The surface in question belongs to ribosomal protein L30e from a Thermoplasmata archaeon. The binder, an antibody Fv, covers a largely nonpolar helix face and loop, along with a more polar, charged patch beside them.

Target sequence: MNAVDIIRNLSRQGKVLYGADQARKSLERGIEVKLIIMAKNCPKDKREKIEKLAVERKVPIYYYDDTAENLGILCGKPFVVTTLTVLDNGSVDISPLLSGVSNYE

Starting Fv: VH: QVQLVQSGAEVKKPGSSVKVSCKASGYNVVKYSLHWVRQAPGQGLEWIGWIFSKFGVEEYNEKFKGKATITADESTNTAYMELSSLRSEDTAVYYCARGLKFSAMGYWGQGTLVTVSS VL: DIQMTQSPSTLSASVGDRVTITCRSSQSNDDDDVKNNLEWYQQKPGKAPKLLIYKASTLQSGVPARFSGSGSGTEFTLTISSLQPDDFATYYCFQAGYYGTTFGQGTKVEVK

This is the structural model for those sequences.
């Protein structure tokens, strides 16, 4: 199953939050987060903040190789999604996204 | 240059279904969002749902889940909306609309009147 | 479910008037990604709606500069700085956010 199919299934079958501020707040509050999915054009200041928090919380980040607009569409949302927070993957196998994870530090 | 041309008016009996077409020209129907919106006589606009075929995505207003089905056919460059189990309350003008990208419906069809009466 | 409430429902105005229409959502989209995802549409009788403004304040190509939009979160405003004869119409806000995708109930702007 490719990344596009996994992300689409997460938005329908999993428990997810939409938006960079939701991702930041979840990590700050210590909520259990399975995975962060980040669009190519997530603003630098938001991206760096989330990256730092994810390292501290040992949360993997998958870098989606397309725009926030297309990530939103993929999730069935008519708004941009710079960052998708996966709280619970349900029955969706996210291991292919974990094998493609790019973490610095 | 972008045009959306819808099928003609329909008169339907309660309990039946209707399938409205929306033929796109000037762009590829699978590469942009396409929305369906209805307006009952004298009433406001009501969003039904959308399709974005390039990403395999269809989403519906909760009110229309199980009642409306939105599809697109790339080979004819045409989108469709089928509405089932018609009732008199479904009498409305139905519009298709293309988003500028994923929302912001910048291009509209002319509308299709569907009348549901005994 | 989200409700979008426009005020006023009907507005009587004369050419040259400054017109302000407000759209309020029952729920806040508390995230920069989505908080401004609000559109304004104009509709004349017997015709399809026309997009005026998207992302709360971005004017669609070809729309006169007398139209402007503002706001974020739960309250949004459409302003017509000097009403013209072509502006007598019904106006709808449209929000797509966390709590659903819906139109406001509409505001009819009519000749005083």
């Amino acid at each position: 199953m490719n990344a596009v199919d996994i992300i689409r299934n997460l938005s329908r079958q999993g428990k997810v939050l939409y938006g960079a501020d939701q991702a930041r707040k979840s990590l700050e509050r210590g909520i259990e987060v399975k995975l962060i999915i980040m669009a190519k054009n997530c603003p630098k200041d938001k991206r760096e903040k989330i990256e730092k928090l994810a390292v501290e919380r040992k949360v993997p980040i998958y870098y989606y190789d397309d725009t926030a607009e297309n990530l939103g569409i993929l999730c069935g949302k008519p708004f941009v999604v710079t960052t998708l927070t996966v709280l619970d993957n349900g029955s969706v196998d996210i291991s292919p996204l974990l094998s493609g994870v790019s973490n610095y530090e | 240059q972008v045009q959306l041309v819808q099928s003609g008016a329909e008169v339907k009996k309660p309990g039946s279904s209707v399938k409205v077409s929306c033929k796109a020209s000037g762009y590829n129907v699978v590469k942009y969002s396409l929305h369906w919106v209805r307006q009952a006589p004298g009433q406001g606009l009501e969003w039904i749902g959308w399709i974005f075929s390039k990403f395999g995505v269809e989403e519906y207003n909760e009110k229309f889940k199980g009642k409306a089905t939105i599809t697109a056919d790339e080979s004819t460059n045409t989108a469709y909306m089928e509405l089932s189990s018609l009732r008199s309350e479904d009498t409305a003008v139905y519009y298709c609309a293309r988003g500028l990208k994923f929302s912001a419906m910048g291009y509209w069809g002319q509308g299709t009147l569907v009348t549901v009466s005994s | 479910d989200i409700q979008m409430t426009q005020s006023p429902s009907t507005l009587s105005a004369s050419v040259g008037d400054r017109v302000t229409i407000t759209c309020r959502s029952s729920q806040s989209n508390d995230d920069d990604d989505v908080k401004n995802n609000l559109e304004w549409y104009q509709q004349k009788p017997g015709k399809a709606p026309k997009l005026l403004i998207y992302k709360a304040s971005t004017l669609q190509s070809g729309v006169p500069a007398r139209f402007s939009g503002s706001g974020s979160g739960t309250e949004f405003t459409l302003t017509i700085s000097s009403l013209q004869p072509d502006d007598f119409a019904t106006y709808y806000c449209f929000q797509a956010g966390y709590y659903g995708t819906t139109f406001g109930q509409g505001t009819k702007v009519e000749v005083k």

All structures and binding effects here, however plausible, are computed rather than measured. Binder residues carry H: (heavy) or L: (light) and are numbered sequentially along each chain; residues without a prefix are the target's. Each trial starts from, and is compared with, the best design so far.

Q: H:Phe102, in CDR-H3, nestles among Glu69, Ile73, Pro78, Phe79 and Val80. What is your verdict on H:F102L: help, hindrance or neither?

A: A predicted help, and the edit is kept. Leucine reaches the same residues, so the contacts leave the gain unexplained. A smaller, more flexible side chain may fit this mostly nonpolar hollow more comfortably.

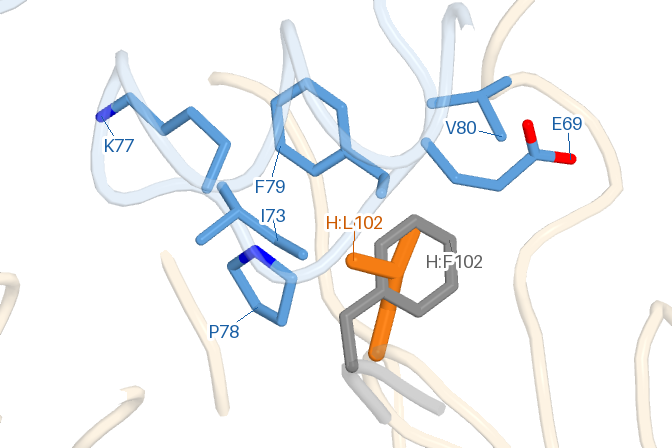
H:F102L among Glu69, Ile73, Pro78, Phe79 and Val80, with the old side chain gray, the new one orange and the target blue. Dashes in these pictures mark polar contacts in a single prediction; the description keeps to bonds found in a majority of the models.

Q: L:Asp31, in CDR-L1, lies against Gly19 and the like-charged Asp21, hydrogen bonding to Gln22 and the backbone of Asp21 and Gln22. Does L:D31Y improve, impair or maintain binding?

A: It likely impairs it greatly. Tyrosine still bonds to Gln22 and reaches Tyr18, but the bond to the Asp21 backbone goes, as does L:Asp30's salt bridge with Lys25. The ring probably displaces a closely fitted loop.

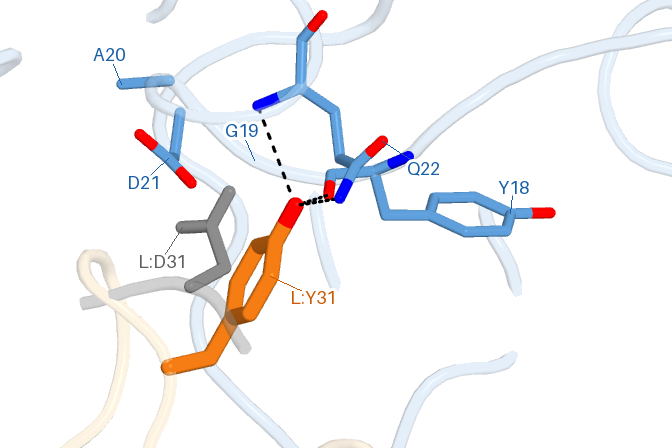
L:D31Y beside Tyr18, Gly19, Asp21 and Gln22.

Q: What happens to binding if L:D31P puts proline in place of that same hydrogen-bonding aspartate?

A: It likely goes down. Proline rests against Tyr18 and Phe79 with no hydrogen bonds, and H:Glu59 loses its salt bridge with Arg12. Aspartate's bonds seem worth the nearby negative charge.

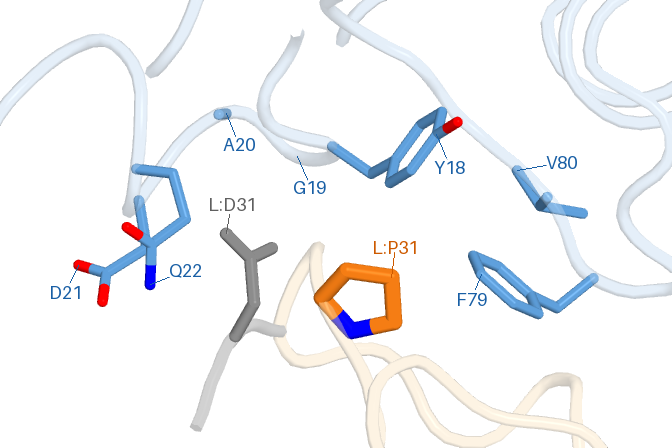
L:D31P with Tyr18, Asp21, Gln22 and Phe79.

Q: L:Gly97, in CDR-L3, only grazes Phe79. Would switching to L:G97S improve our hold on the target?

A: No, a predicted setback. Serine adds no real contact, while H:Leu102 slips off Val80 and H:Val57 off Leu74. Perhaps the loop needs glycine's flexibility or small size.

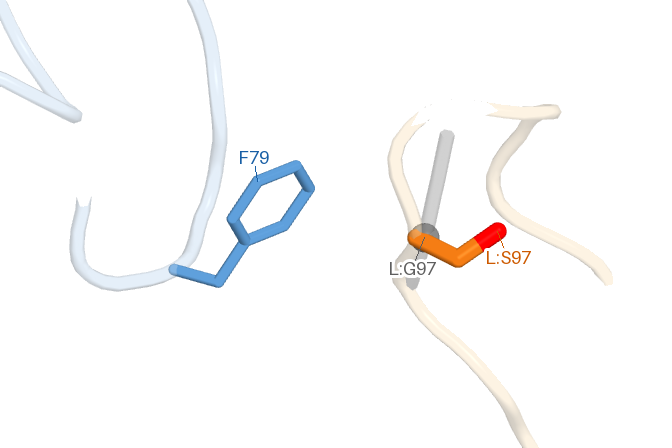
L:G97S near Phe79.

Q: H:Trp50, in CDR-H2, spreads over Ile73, Gly76, Lys77 and Pro78. Is H:W50D a help, a hindrance or neither?

A: A hindrance, by prediction. Aspartate makes no lasting contact, even with Lys77 nearby. This stretch appears to want broad cover more than an opposite charge.

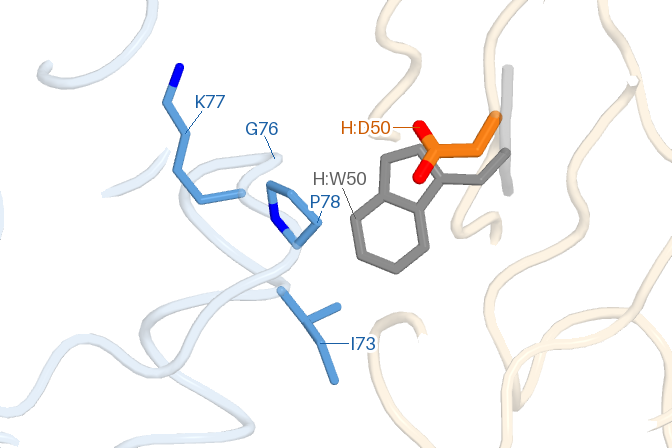
H:W50D facing Ile73, Gly76, Lys77 and Pro78.

Q: L:Asp32 leans on Lys46 and forms a salt bridge with it, while its backbone bonds to Asp21. Would you expect L:D32E to improve, impair or maintain binding?

A: It likely impairs it. Only the backbone bond survives, and neighbouring residues lose bonds to Gln22. The charge is unchanged, so the longer side chain probably sits poorly against Lys46.

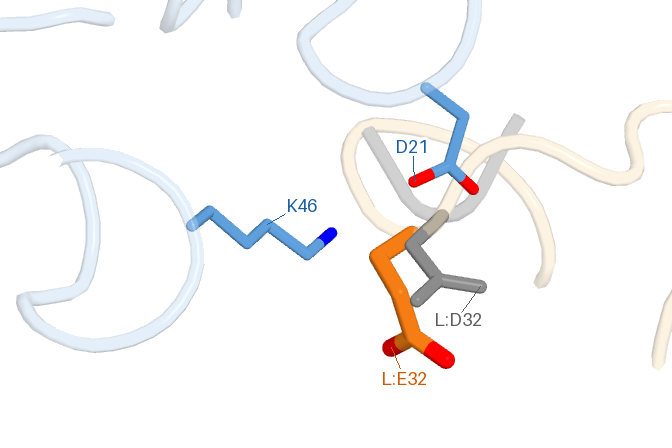
L:D32E with Asp21 and Lys46.

Q: H:Lys101 rests against Glu69. What becomes of binding in the H:K101L variant?

A: It likely falls. Leucine finds no steady partner, and H:Val57 loses Leu74. A long, positive side chain plausibly suits this polar, acidic spot better.

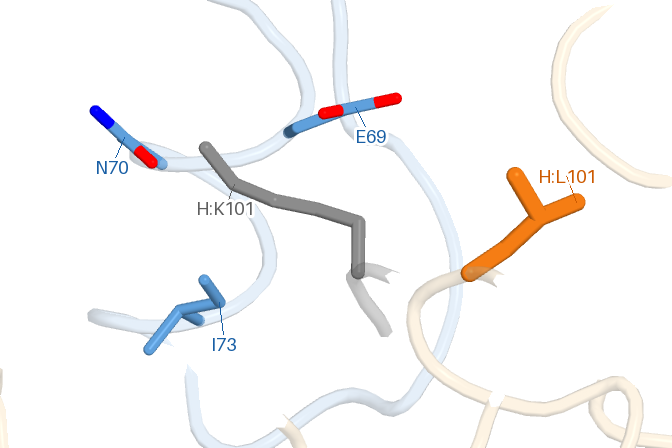
H:K101L near Glu69, Asn70 and Ile73.

Q: Back at L:Gly97, on the fringe of Phe79, would L:G97Y improve on the best design so far?

A: No, the prediction is a setback. Tyrosine merely brushes Lys77 and Phe79, and L:Asp30 and L:Asp31 lose bonds to Gln22. With small and large replacements both faring worse, glycine itself seems to matter.

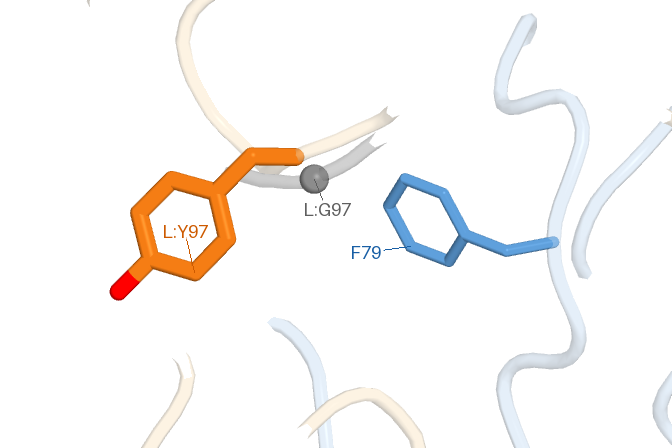
L:G97Y near Phe79.

Q: H:Lys101 meets Glu69, while L:Asp33 touches Gly19 and bonds to Thr82's side chain and backbone. What is your verdict on H:K101H/L:D33T?

A: A severe predicted hindrance. The complex cannot be modelled reliably, so there are no new contacts to read. Both edits remove a charged contact residue, and neither can be blamed alone.

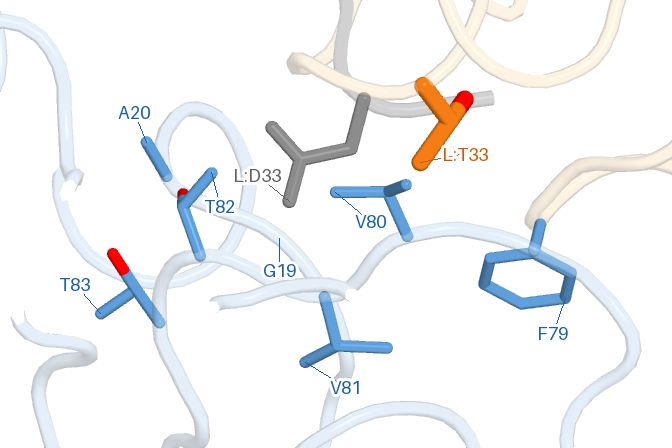
L:D33T with Gly19, Val80 and Thr82.

Q: L:Asp31 bonds to Asp21 and Gln22, and L:Ala96 touches Pro78. Does L:D31T/L:A96M improve, impair or maintain binding?

A: It likely impairs it. Methionine stays on Pro78, but threonine trades the hydrogen bonds for contact with Phe79, and the salt bridges to Arg12 and Lys25 disappear. This echoes the other L:Asp31 replacements, though methionine may contribute.

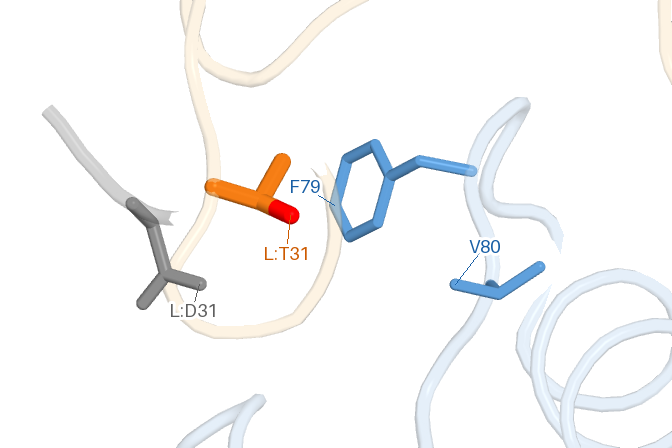
L:D31T near Phe79 and Val80, with the old binder laid onto the new pose.

Q: H:Lys101 lies against Glu69, whereas L:Asn36 has no regular partner on the target. What happens to binding with H:K101L/L:N36D?

A: It likely drops sharply. Neither new residue holds a contact. H:K101L alone costs less, which suggests L:N36D adds harm. The contacts do not show how, but more negative charge could unsettle an already acidic CDR-L1.

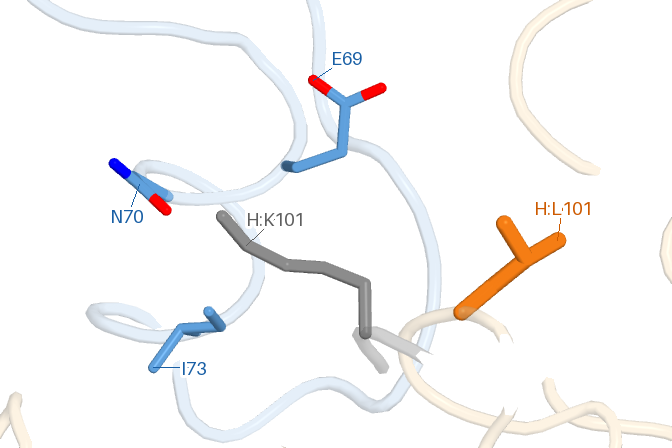
H:K101L beside Glu69, Asn70 and Ile73.

Q: H:Phe55 covers Asn70, Ile73 and Leu74, its backbone bonding to Arg8, and L:Asn37 bonds to Pro78's backbone. Would adopting H:F55Q/L:N37F strengthen our binder?

A: No, a modelled setback. Glutamine keeps only Ile73, and the new phenylalanine meets Phe79 but gives up the bond to Pro78. Either loss could be responsible.

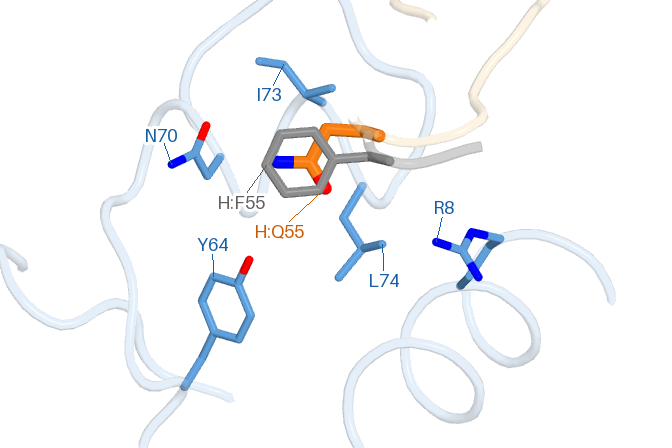
H:F55Q with Arg8, Asn70, Ile73 and Leu74.

Q: L:Asp33 sits against Gly19 and hydrogen bonds to Thr82. Is L:D33S, on its own, a help, a hindrance or neither?

A: A predicted hindrance. Serine only skims Val80, and its neighbours lose bonds to Gln22. It is probably too short to secure the loop at Thr82.

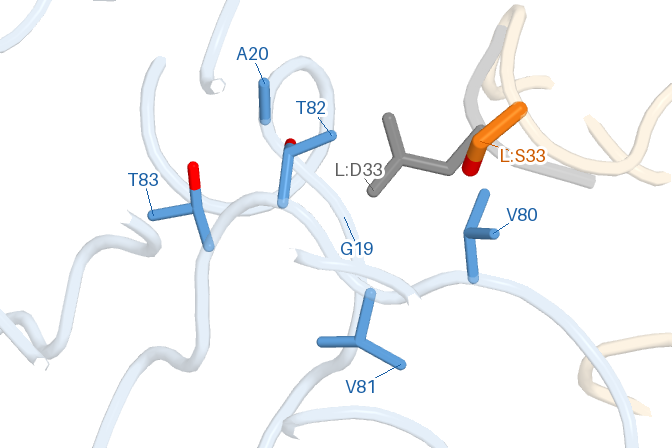
L:D33S near Gly19, Val80 and Thr82.

Q: L:Tyr98 lies against Tyr18 and Phe79 and bonds to Tyr18's backbone. Do you expect L:Y98Q to improve, impair or maintain binding?

A: It likely maintains it, and the best design so far stands. Glutamine makes only glancing contact with Tyr18, Gln22 and Phe79, so the tyrosine seems to contribute less than its contacts suggest.

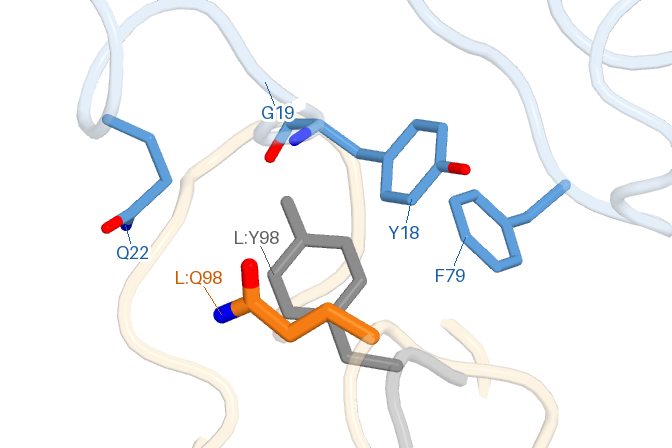
L:Y98Q beside Tyr18, Gln22 and Phe79.

Q: L:Val34 touches Phe79. What happens to binding in the L:V34F variant?

A: It likely goes up, and the edit is carried forward. Phenylalanine spans Tyr18 and Phe79, while L:Asp33 gains Val81, a bond to Ala20's backbone and a salt bridge with Lys46. L:Tyr98 loses Phe79 and its bond to Tyr18. The new ring plausibly fills this aromatic patch and seats the loop better.

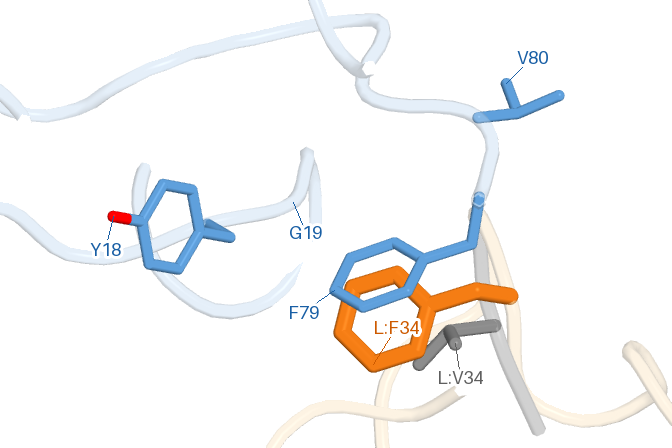
L:V34F with Tyr18 and Phe79.

Q: H:Phe55 covers Asn70, Ile73 and Leu74, and L:Phe34 now spans Tyr18 and Phe79. Would moving to H:F55N/L:F34W be an improvement?

A: No, an expected setback. Asparagine keeps the backbone bond to Arg8 but rests only on Ile73. Tryptophan retains Phe79 and exchanges close contact with Tyr18 for a bond to its backbone. Reduced nonpolar contact at either site could explain the result.

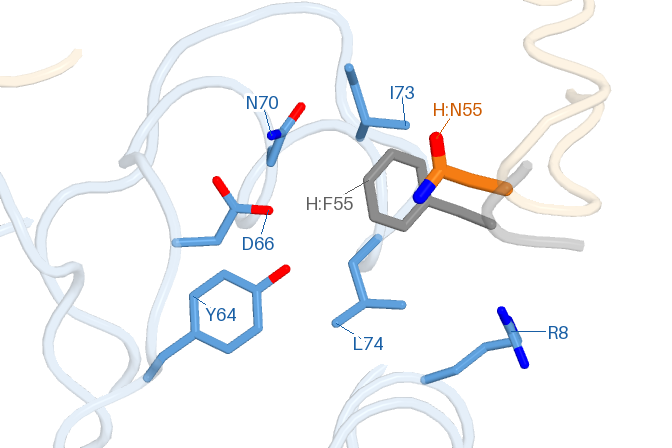
H:F55N with Arg8, Asn70, Ile73 and Leu74.

Q: L:Tyr98 now touches just Tyr18, and L:Tyr99 has no steady target contact. Your verdict on L:Y98R/L:Y99H?

A: A predicted help, and both edits stay. Arginine lies against Gln22, while histidine remains out of contact. A positive charge might suit the acidic surroundings, but the contacts explain little and neither edit can claim the gain alone.

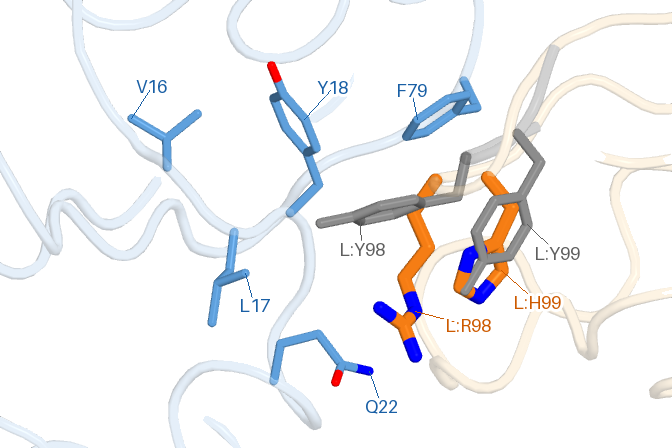
L:Y98R/L:Y99H near Tyr18, Gln22 and Phe79.

Q: L:Asp32 still pairs with Lys46 and bonds through its backbone to Asp21. Does L:D32Y improve, impair or maintain binding?

A: It likely maintains it, and the edit is not adopted. Tyrosine keeps the backbone bond and lies along Pro43 and Lys46, though both it and L:Asp33 lack a salt bridge to Lys46. Close contact, which glutamate failed to keep, may stand in for charge here.

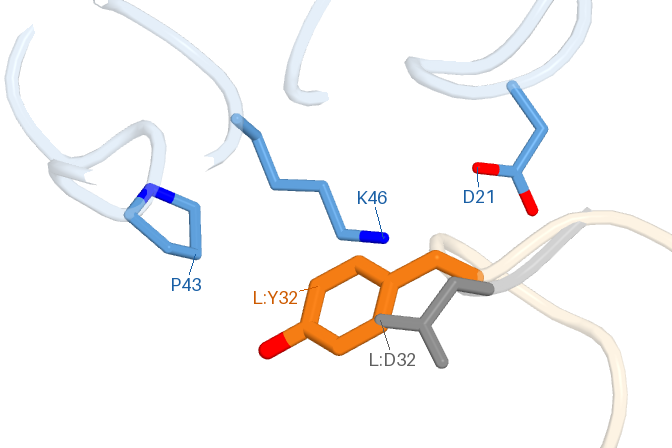
L:D32Y with Asp21, Pro43 and Lys46.

The best design overall carries H:F102L/L:V34F/L:Y98R/L:Y99H. It is predicted to bind far better than the start, with a confidently modelled interface.

Final sequence: VH: QVQLVQSGAEVKKPGSSVKVSCKASGYNVVKYSLHWVRQAPGQGLEWIGWIFSKFGVEEYNEKFKGKATITADESTNTAYMELSSLRSEDTAVYYCARGLKLSAMGYWGQGTLVTVSS VL: DIQMTQSPSTLSASVGDRVTITCRSSQSNDDDDFKNNLEWYQQKPGKAPKLLIYKASTLQSGVPARFSGSGSGTEFTLTISSLQPDDFATYYCFQAGRHGTTFGQGTKVEVK

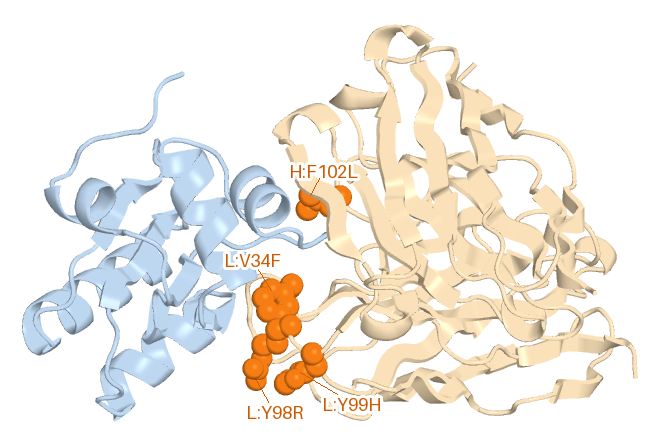
The whole final complex, with the target pale blue, the binder pale orange and the side chains that differ from the start as orange spheres.

On the nonpolar surface around Ile73 and Pro78, the predictions favor broad cover from H:Trp50 and leucine over phenylalanine at H:102. They also favor L:Phe34 across Tyr18 and Phe79 and, less certainly, retaining H:Phe55 on the helix. Near Glu69 and Asn70, they prefer H:Lys101, which bonds to Asn70 in the final model.

On the polar patch, they favor short hydrogen-bond acceptors: L:Asp31 at the backbone from Ala20 to Gln22, and L:Asp33 at Thr82. L:32 accepts aspartate or tyrosine against Lys46. L:98 needs no aromatic ring, and arginine there is favored together with L:His99.

The predictions argue against replacing L:Asp31, L:Asp33 or L:Gly97, putting glutamate at L:32, stripping the ring from H:50, and probably adding an acid at L:36.